Client: What surface does the binder cover on this target, an AprI/Inh family metalloprotease inhibitor from an unclassified Pseudomonas?

The target sequence: MTPQTLSCRAAAWLLATLMMFYGAITMASSLLLADPSELVGHWQLQQAAQPGNSCALDLLQNAALGDGAECLSKWIGEAAVGWFPEPDGIAITGREGSRVIFFSRQKEGLYEARLKTDELIVLQRAR

The starting minibinder: MEIVEYRLRVDGREYALRIVVDGDRVVVPIDPNGRYRPSPGDPSDEILRMIEEILRKVADRRVRVFPVFLETRQAVVWYADGSSDIFTLQ

A model of the two together, with the target as the first chain:
Amino acid sequence: MTPQTLSCRAAAWLLATLMMFYGAITMASSLLLADPSELVGHWQLQQAAQPGNSCALDLLQNAALGDGAECLSKWIGEAAVGWFPEPDGIAITGREGSRVIFFSRQKEGLYEARLKTDELIVLQRAR
Amino acid sequence: MEIVEYRLRVDGREYALRIVVDGDRVVVPIDPNGRYRPSPGDPSDEILRMIEEILRKVADRRVRVFPVFLETRQAVVWYADGSSDIFTLQ
């Protein structure tokens, strides 16, 4: 018998190993949680239907928003004070730590969210 | 969204927690002055276990806040010095 055609104990060991391996791959491949240091910096908010309607947005290393927080607050109709990376995106948080809007990752440096009006807004690195 | 103020002891350290549960997301700011009042509700045992695991991993570091993501079992910990870590939980 080759190792691949397995006795009872070998089969159980291989199945357990495969399950652990598949579990790790599934966790790593299903959602991307970005390191906060990769997101800190200067960004630009833009309304997709009105590209001239834009604001800076600074993501600070203390999880606060800098420049542009008031602009975003006006767009979403509630206070935007902080941020966290979340799986597959960036959450903007209010004063209580709740998520007030979520920017879904489209690719590195490019995120999108929808306002309550269903209008698309884009968050991308400022250059 | 549910907010539970809870005092927790982990490895001899006491924490005053504000546990904000919002769907799949649990956000835990830590009050350095310990002024949160206990509320009558308790968080689920699963949420408490995840919080305890994080607090053990960070040990004597001063934590400001951490979000926990229940579906992926990940957490981002922000420390008082501005640094951060990402953990995958059991």
């Amino acid at each position: 018998m080759t190792p691949q055609t397995l006795s009872c104990r070998a089969a159980a060991w291989l199945l357990a190993t495969l399950m652990m391996f598949y579990g790790a791959i599934t966790m790593a491949s299903s959602l991307l949680l970005a390191d906060p240091s990769e997101l800190v910096g200067h960004w630009q908010l833009q309304q997709a239907a009105q590209p001239g309607n834009s604001c800076a947005l600074d993501l600070l290393q203390n999880a606060a928003l800098g420049d542009g927080a008031e602009c975003l607050s006006k767009w979403i109709g509630e206070a935007a004070v902080g941020w966290f990376p979340e799986p597959d995106g960036i959450a903007i948080t209010g004063r209580e730590g709740s998520r007030v809007i979520f920017f879904s990752r489209q690719k590195e440096g490019l995120y999108e969210a929808r306002l309550k009006t269903d209008e698309l807004i884009v968050l991308q690195r400022a250059r | 969204m549910e907010i539970v103020e809870y005092r927790l002891r982990v490895d001899g350290r006491e924490y005053a927690l504000r546990i904000v549960v919002d769907g799949d997301r649990v956000v835990v700011p830590i009050d350095p002055n310990g002024r949160y009042r206990p509320s009558p509700g308790d968080p689920s045992d699963e949420i408490l276990r995840m919080i305890e695991e994080i607090l053990r991993k960070v040990a004597d570091r001063r934590v400001r806040v951490f979000p926990v993501f229940l579906e992926t079992r990940q957490a981002v910990v922000w420390y008082a010095d501005g640094s951060s870590d990402i953990f995958t939980l059991q």

Consultant: The site is a patch of strands and loops with a little helix, mixing nonpolar and charged side chains. Every structure and outcome here is a computed prediction, with no assay behind it. Each round changes the binder and is compared with the template, the best design so far.

Client: What do M1→E, R25→W and R64→W do together?

Consultant: The starting binder has no reliable placement, so these residues have no known partners. The variant ranks worse. It is also unplaced, so contacts offer no explanation.

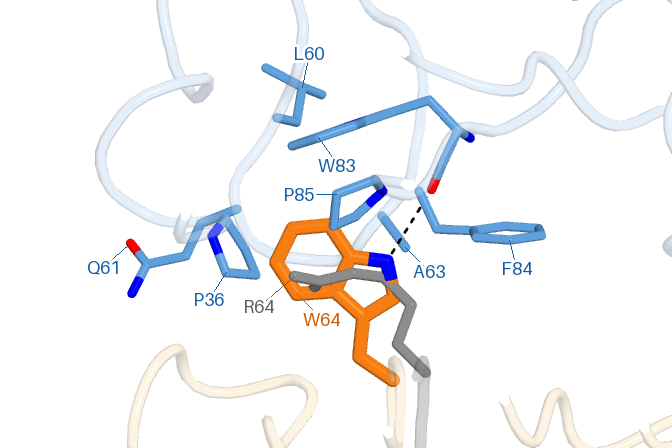
Binder R64→W near target A63, W83 and F84, with the old binder laid onto the new pose, the old side chain gray, the new one orange and the target blue. The close-ups each come from a single predicted structure, whose polar contacts are dashed; only those that persist from model to model count as bonds in the text.

Client: And M1→E with R25→K and V65→S?

Consultant: Again there are no trustworthy contacts to start from. The predicted effect is neutral. The pose stays uncertain, and the template stands.

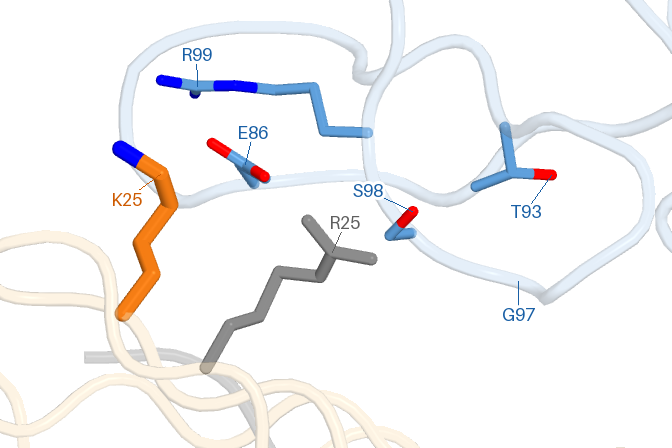
Binder R25→K near target E86, S98 and R99.

Client: What about M1→F and A59→G?

Consultant: Both are loop residues without known partners. The pair brings a large predicted gain and becomes the template. The binder now settles into place, F1 lying against target E96 and S98, while G59 makes no lasting contact. The ring may anchor the chain's end, though glycine could help by letting its loop bend.

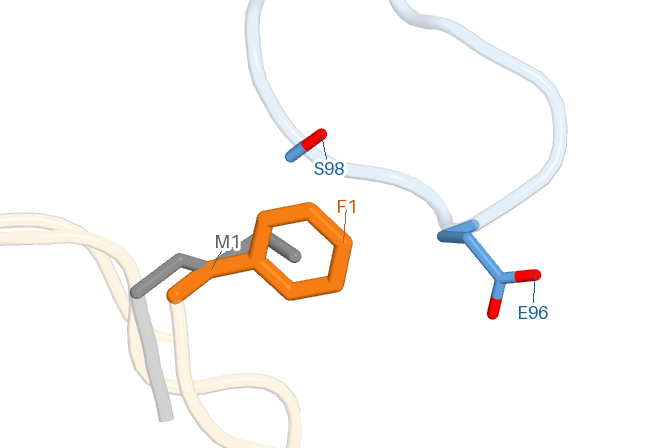
Binder M1→F beside target E96 and S98.

Client: Next is W78→F, in the fifth strand.

Consultant: The tryptophan rests against target P36, Q61, N62, A63, W83 and F84. This change ranks better and is kept. Phenylalanine gives up target Q61 and N62, holds the rest and adds P85. Binder R64 now meets target N62, while binder G82 loses a backbone hydrogen bond to target Q61. The smaller ring probably fits the nonpolar part of this patch more closely.

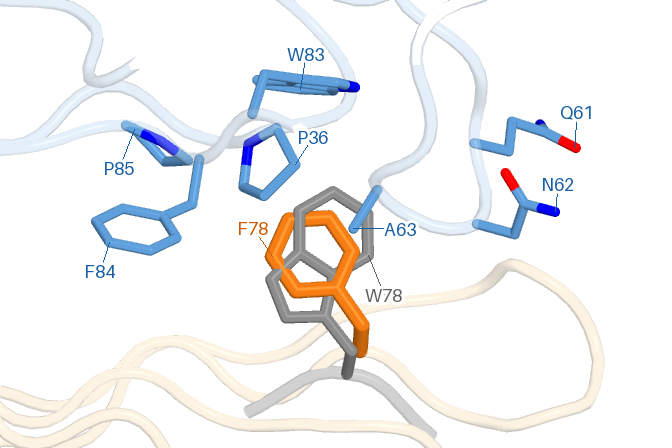
Binder W78→F among target P36, A63, W83, F84 and P85.

Client: How does F1→R fare?

Consultant: F1 lies against target E96 and S98. With arginine, the binder is far less likely to bind, by the model. It does form a salt bridge with E96 and a hydrogen bond to S98, but binder R25 loses its packing against target E86, and binder F78 against target W83. Exposed polar pairs compete with water, and may not repay the loss of a flat ring.

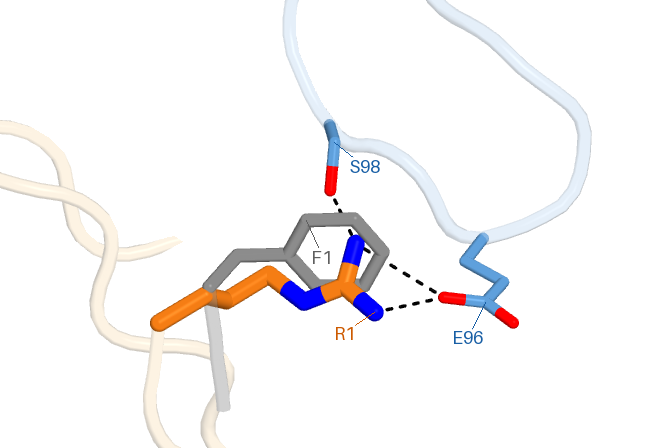
Binder F1→R beside target E96 and S98.

Client: Take I3→D, F69→Y and F78→N.

Consultant: Binder I3 touches target E96, F69 covers target L33, F84, E86 and P87, and F78 fills its nonpolar patch. The result is a large predicted loss. No dependable pose remains. Aspartate may repel E96, and the other changes put polar groups against nonpolar surface, but their shares cannot be separated.

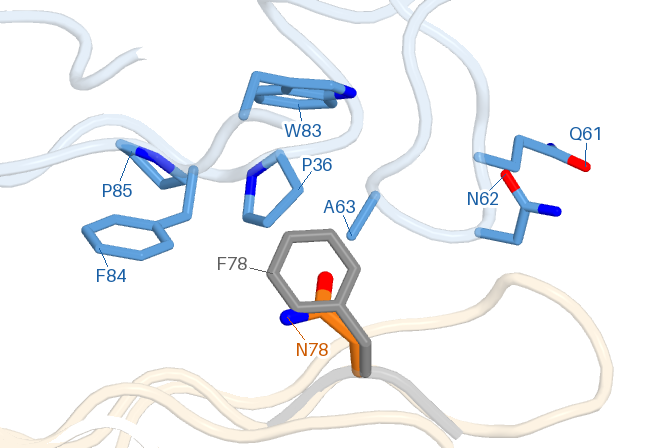
Binder F78→N near target P36, W83 and F84, with the variant laid onto the earlier design's pose.

Client: What of P67→A, Q74→M and F78→E?

Consultant: Binder P67 leans on target F84, Q74 on target L33, and F78 on the patch around target W83. This set ranks far worse. The model cannot place it; burying a charge at 78 is one plausible cause.

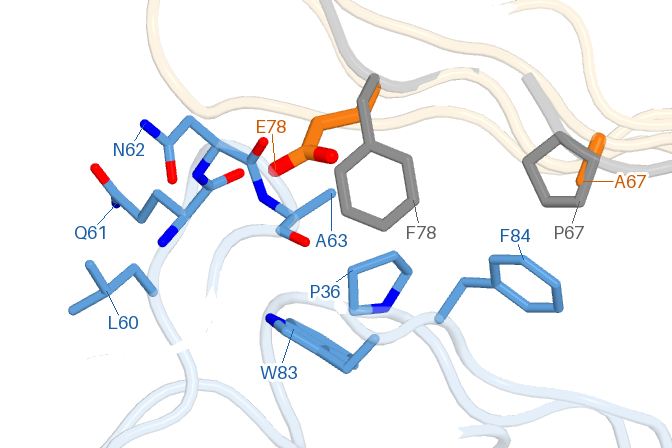
Binder F78→E and P67→A near target P36, A63, W83 and F84, with the variant laid onto the earlier design's pose.

Client: Suppose F78→L comes with S84→Y.

Consultant: Binder S84, in the sixth strand, touches target P36, which F78's patch also includes. The pair is predicted to be very harmful. Binder Y84 adds packing and a hydrogen bond with target D35, but L78 reaches only target A63. Binder F1 also loses target E96, and binder D22 loses target S98 and R99. Leucine may underfill the patch, or tyrosine may shift the binder.

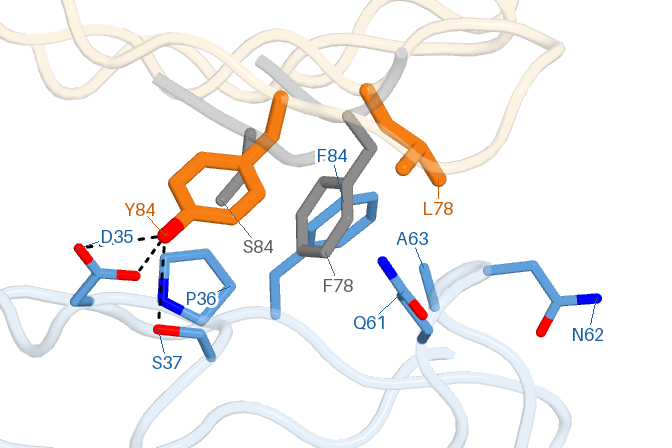
Binder F78→L and S84→Y near target D35, P36, A63 and F84.

Client: Then I54→V, V65→L and D85→E?

Consultant: Binder V65, in the fourth strand, only grazes target A63; helical I54 and sixth-strand D85 have no consistent partners. The variant is far more likely to bind, by the model, and becomes the template. L65 now sits against A63, while the other two still lack steady contacts. Leucine's reach may close a gap, although indirect effects of its companions remain possible.

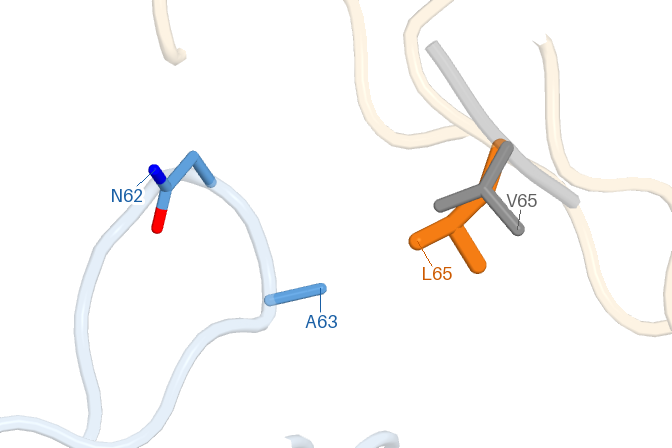
Binder V65→L beside target N62 and A63.

Client: Does F87→L matter?

Consultant: Binder F87 has no regular contact with the target. The change is predicted to be harmless, with no gain, so the template stays. Leucine has no steady partner either. The hydrogen bond that binder S84 now makes to target D35 disappears, suggesting it is dispensable.

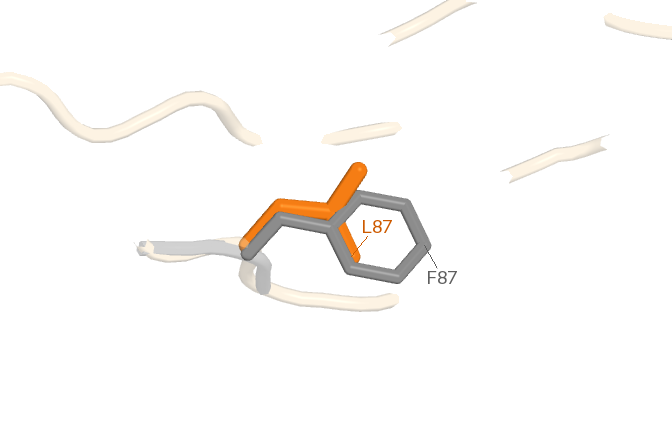
Binder F87→L, with no target residue close enough to draw.

Client: How about F1→M with I86→A?

Consultant: F1 covers target E96 and S98, and binder I86 rests on target L33 and D35. Together they give a large predicted loss. The pose becomes uncertain. Losing the ring probably matters, as it did with arginine, but shortening I86 also removes packing surface.

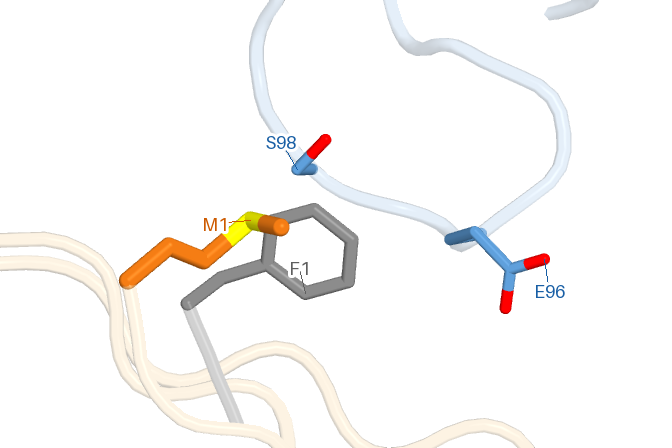
Binder F1→M near target E96 and S98.

Client: And D22→E with G82→H?

Consultant: Binder D22, in the second strand, touches target S98 and hydrogen-bonds to R99's backbone; G82 brushes target Q61. The variant ranks worse. E22 keeps those contacts, H82 meets target N62 and binder R18 meets target E96. However, binder L65 leaves target A63, and binder S84 loses its bond to target D35. Histidine's bulk may nudge that edge out of place.

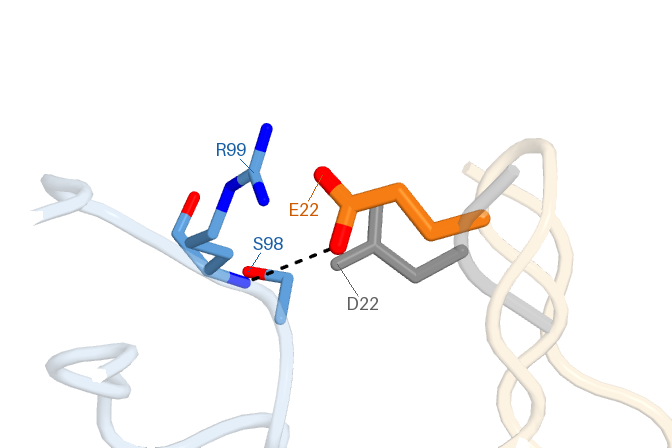
Binder D22→E beside target S98 and R99.

Client: What happens with F69→D, F78→M and S84→K?

Consultant: Both rings touch target F84 and its neighbors, while binder S84 contacts target D35 and P36. The model makes this variant far less likely to bind. It has no credible placement, perhaps because both aromatic supports go at once.

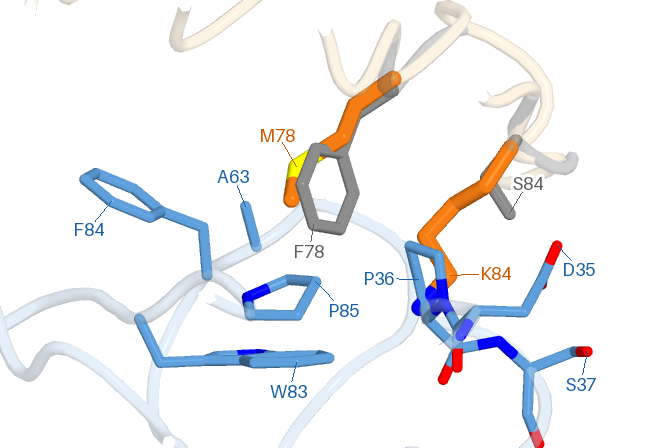
Binder F78→M and S84→K near target D35, P36, W83 and F84, with the variant laid onto the earlier design's pose.

Client: And I86→V alone?

Consultant: Binder I86 lies against target L33 and D35. The ranking is essentially unchanged, and the template keeps isoleucine. Valine holds the same partners, so the extra carbon seems unnecessary.

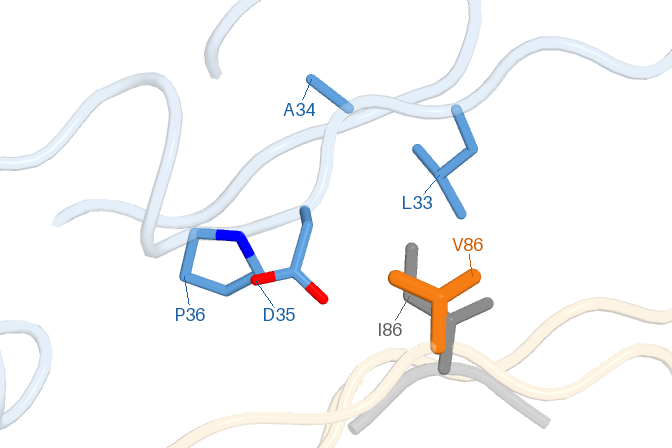
Binder I86→V beside target L33 and D35.

Client: Consider V27→E, L65→F and F78→Y.

Consultant: Binder V27, in the third strand, touches target F84, L65 touches target A63, and F78 occupies its usual patch. The combination is predicted to be very harmful. E27 adds target G97 and F65 adds target F84, but Y78 loses target W83 and P85. Binder I3, D22 and V76 also lose packing. Extra bulk and a charge beside target F84 may unseat the sheet.

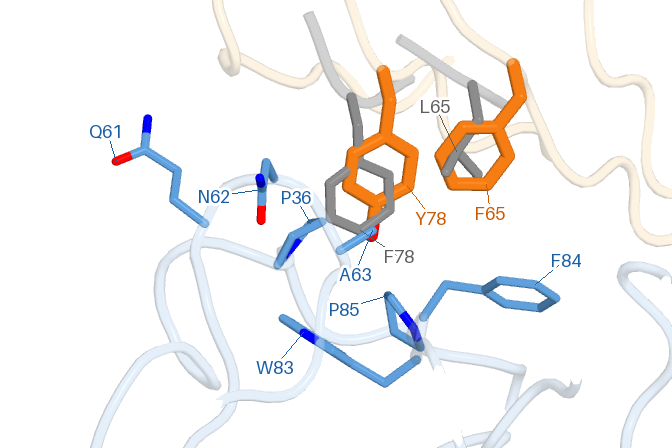
Binder F78→Y and L65→F near target P36, A63, W83, F84 and P85.

Client: What about D22→Y with R64→Q?

Consultant: Binder D22 holds target S98 and R99's backbone; R64 lies against target N62 and hydrogen-bonds to its backbone. This pair ranks far worse. Q64 preserves those contacts. Y22 trades the backbone bond for one to target E86 and presses against S98 and R99. Binder R25 loses packing with target F84 and R99, and binder L65 with target A63. Tyrosine may crowd R25, though the lost charge at 64 could also matter.

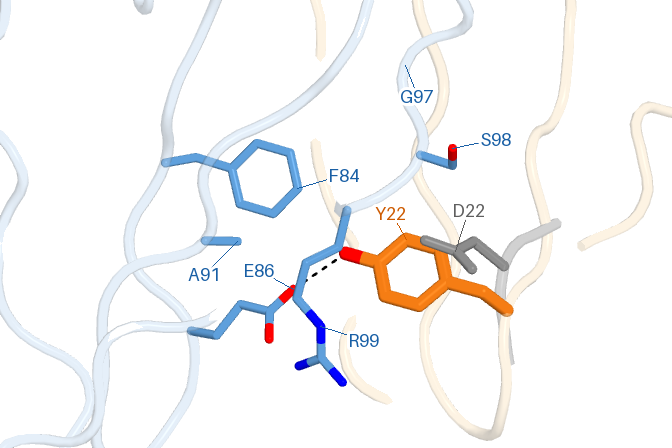
Binder D22→Y near target E86, S98 and R99.

Client: Which design comes out best?

Consultant: The one carrying M1→F, I54→V, A59→G, V65→L, W78→F and D85→E. It ranks far better than the start, and its predicted interface is confident.

Its sequence: FEIVEYRLRVDGREYALRIVVDGDRVVVPIDPNGRYRPSPGDPSDEILRMIEEVLRKVGDRRVRLFPVFLETRQAVVFYADGSSEIFTLQ

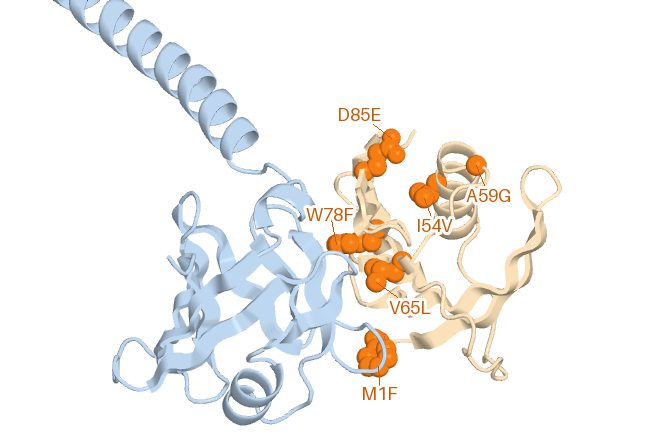
The whole final complex, with the target pale blue, the binder pale orange and the side chains that differ from the start as orange spheres.

Client: So what does this target want?

Consultant: The predictions favor a largely nonpolar sheet over target L33, P36, A63 and W83 through P87. On the binder, that means phenylalanine at 78 and 69, leucine at 65, compact V27, P67 and V76, and isoleucine or valine at 86. At the edge, they favor a phenylalanine at binder position 1 against target E96 and S98.

The best design's polar contacts include binder D22 to target R99's backbone, binder R25 in a salt bridge with target E86, and binder R64 to target N62's backbone.

The predictions argue against arginine at position 1 and, less firmly, against polar groups at 27, 69 or 78 and extra bulk at 22, 82 or 84. Those latter changes all come in combinations, so none is individually to blame. Here, a new hydrogen bond or salt bridge is not predicted to make up for disturbed packing.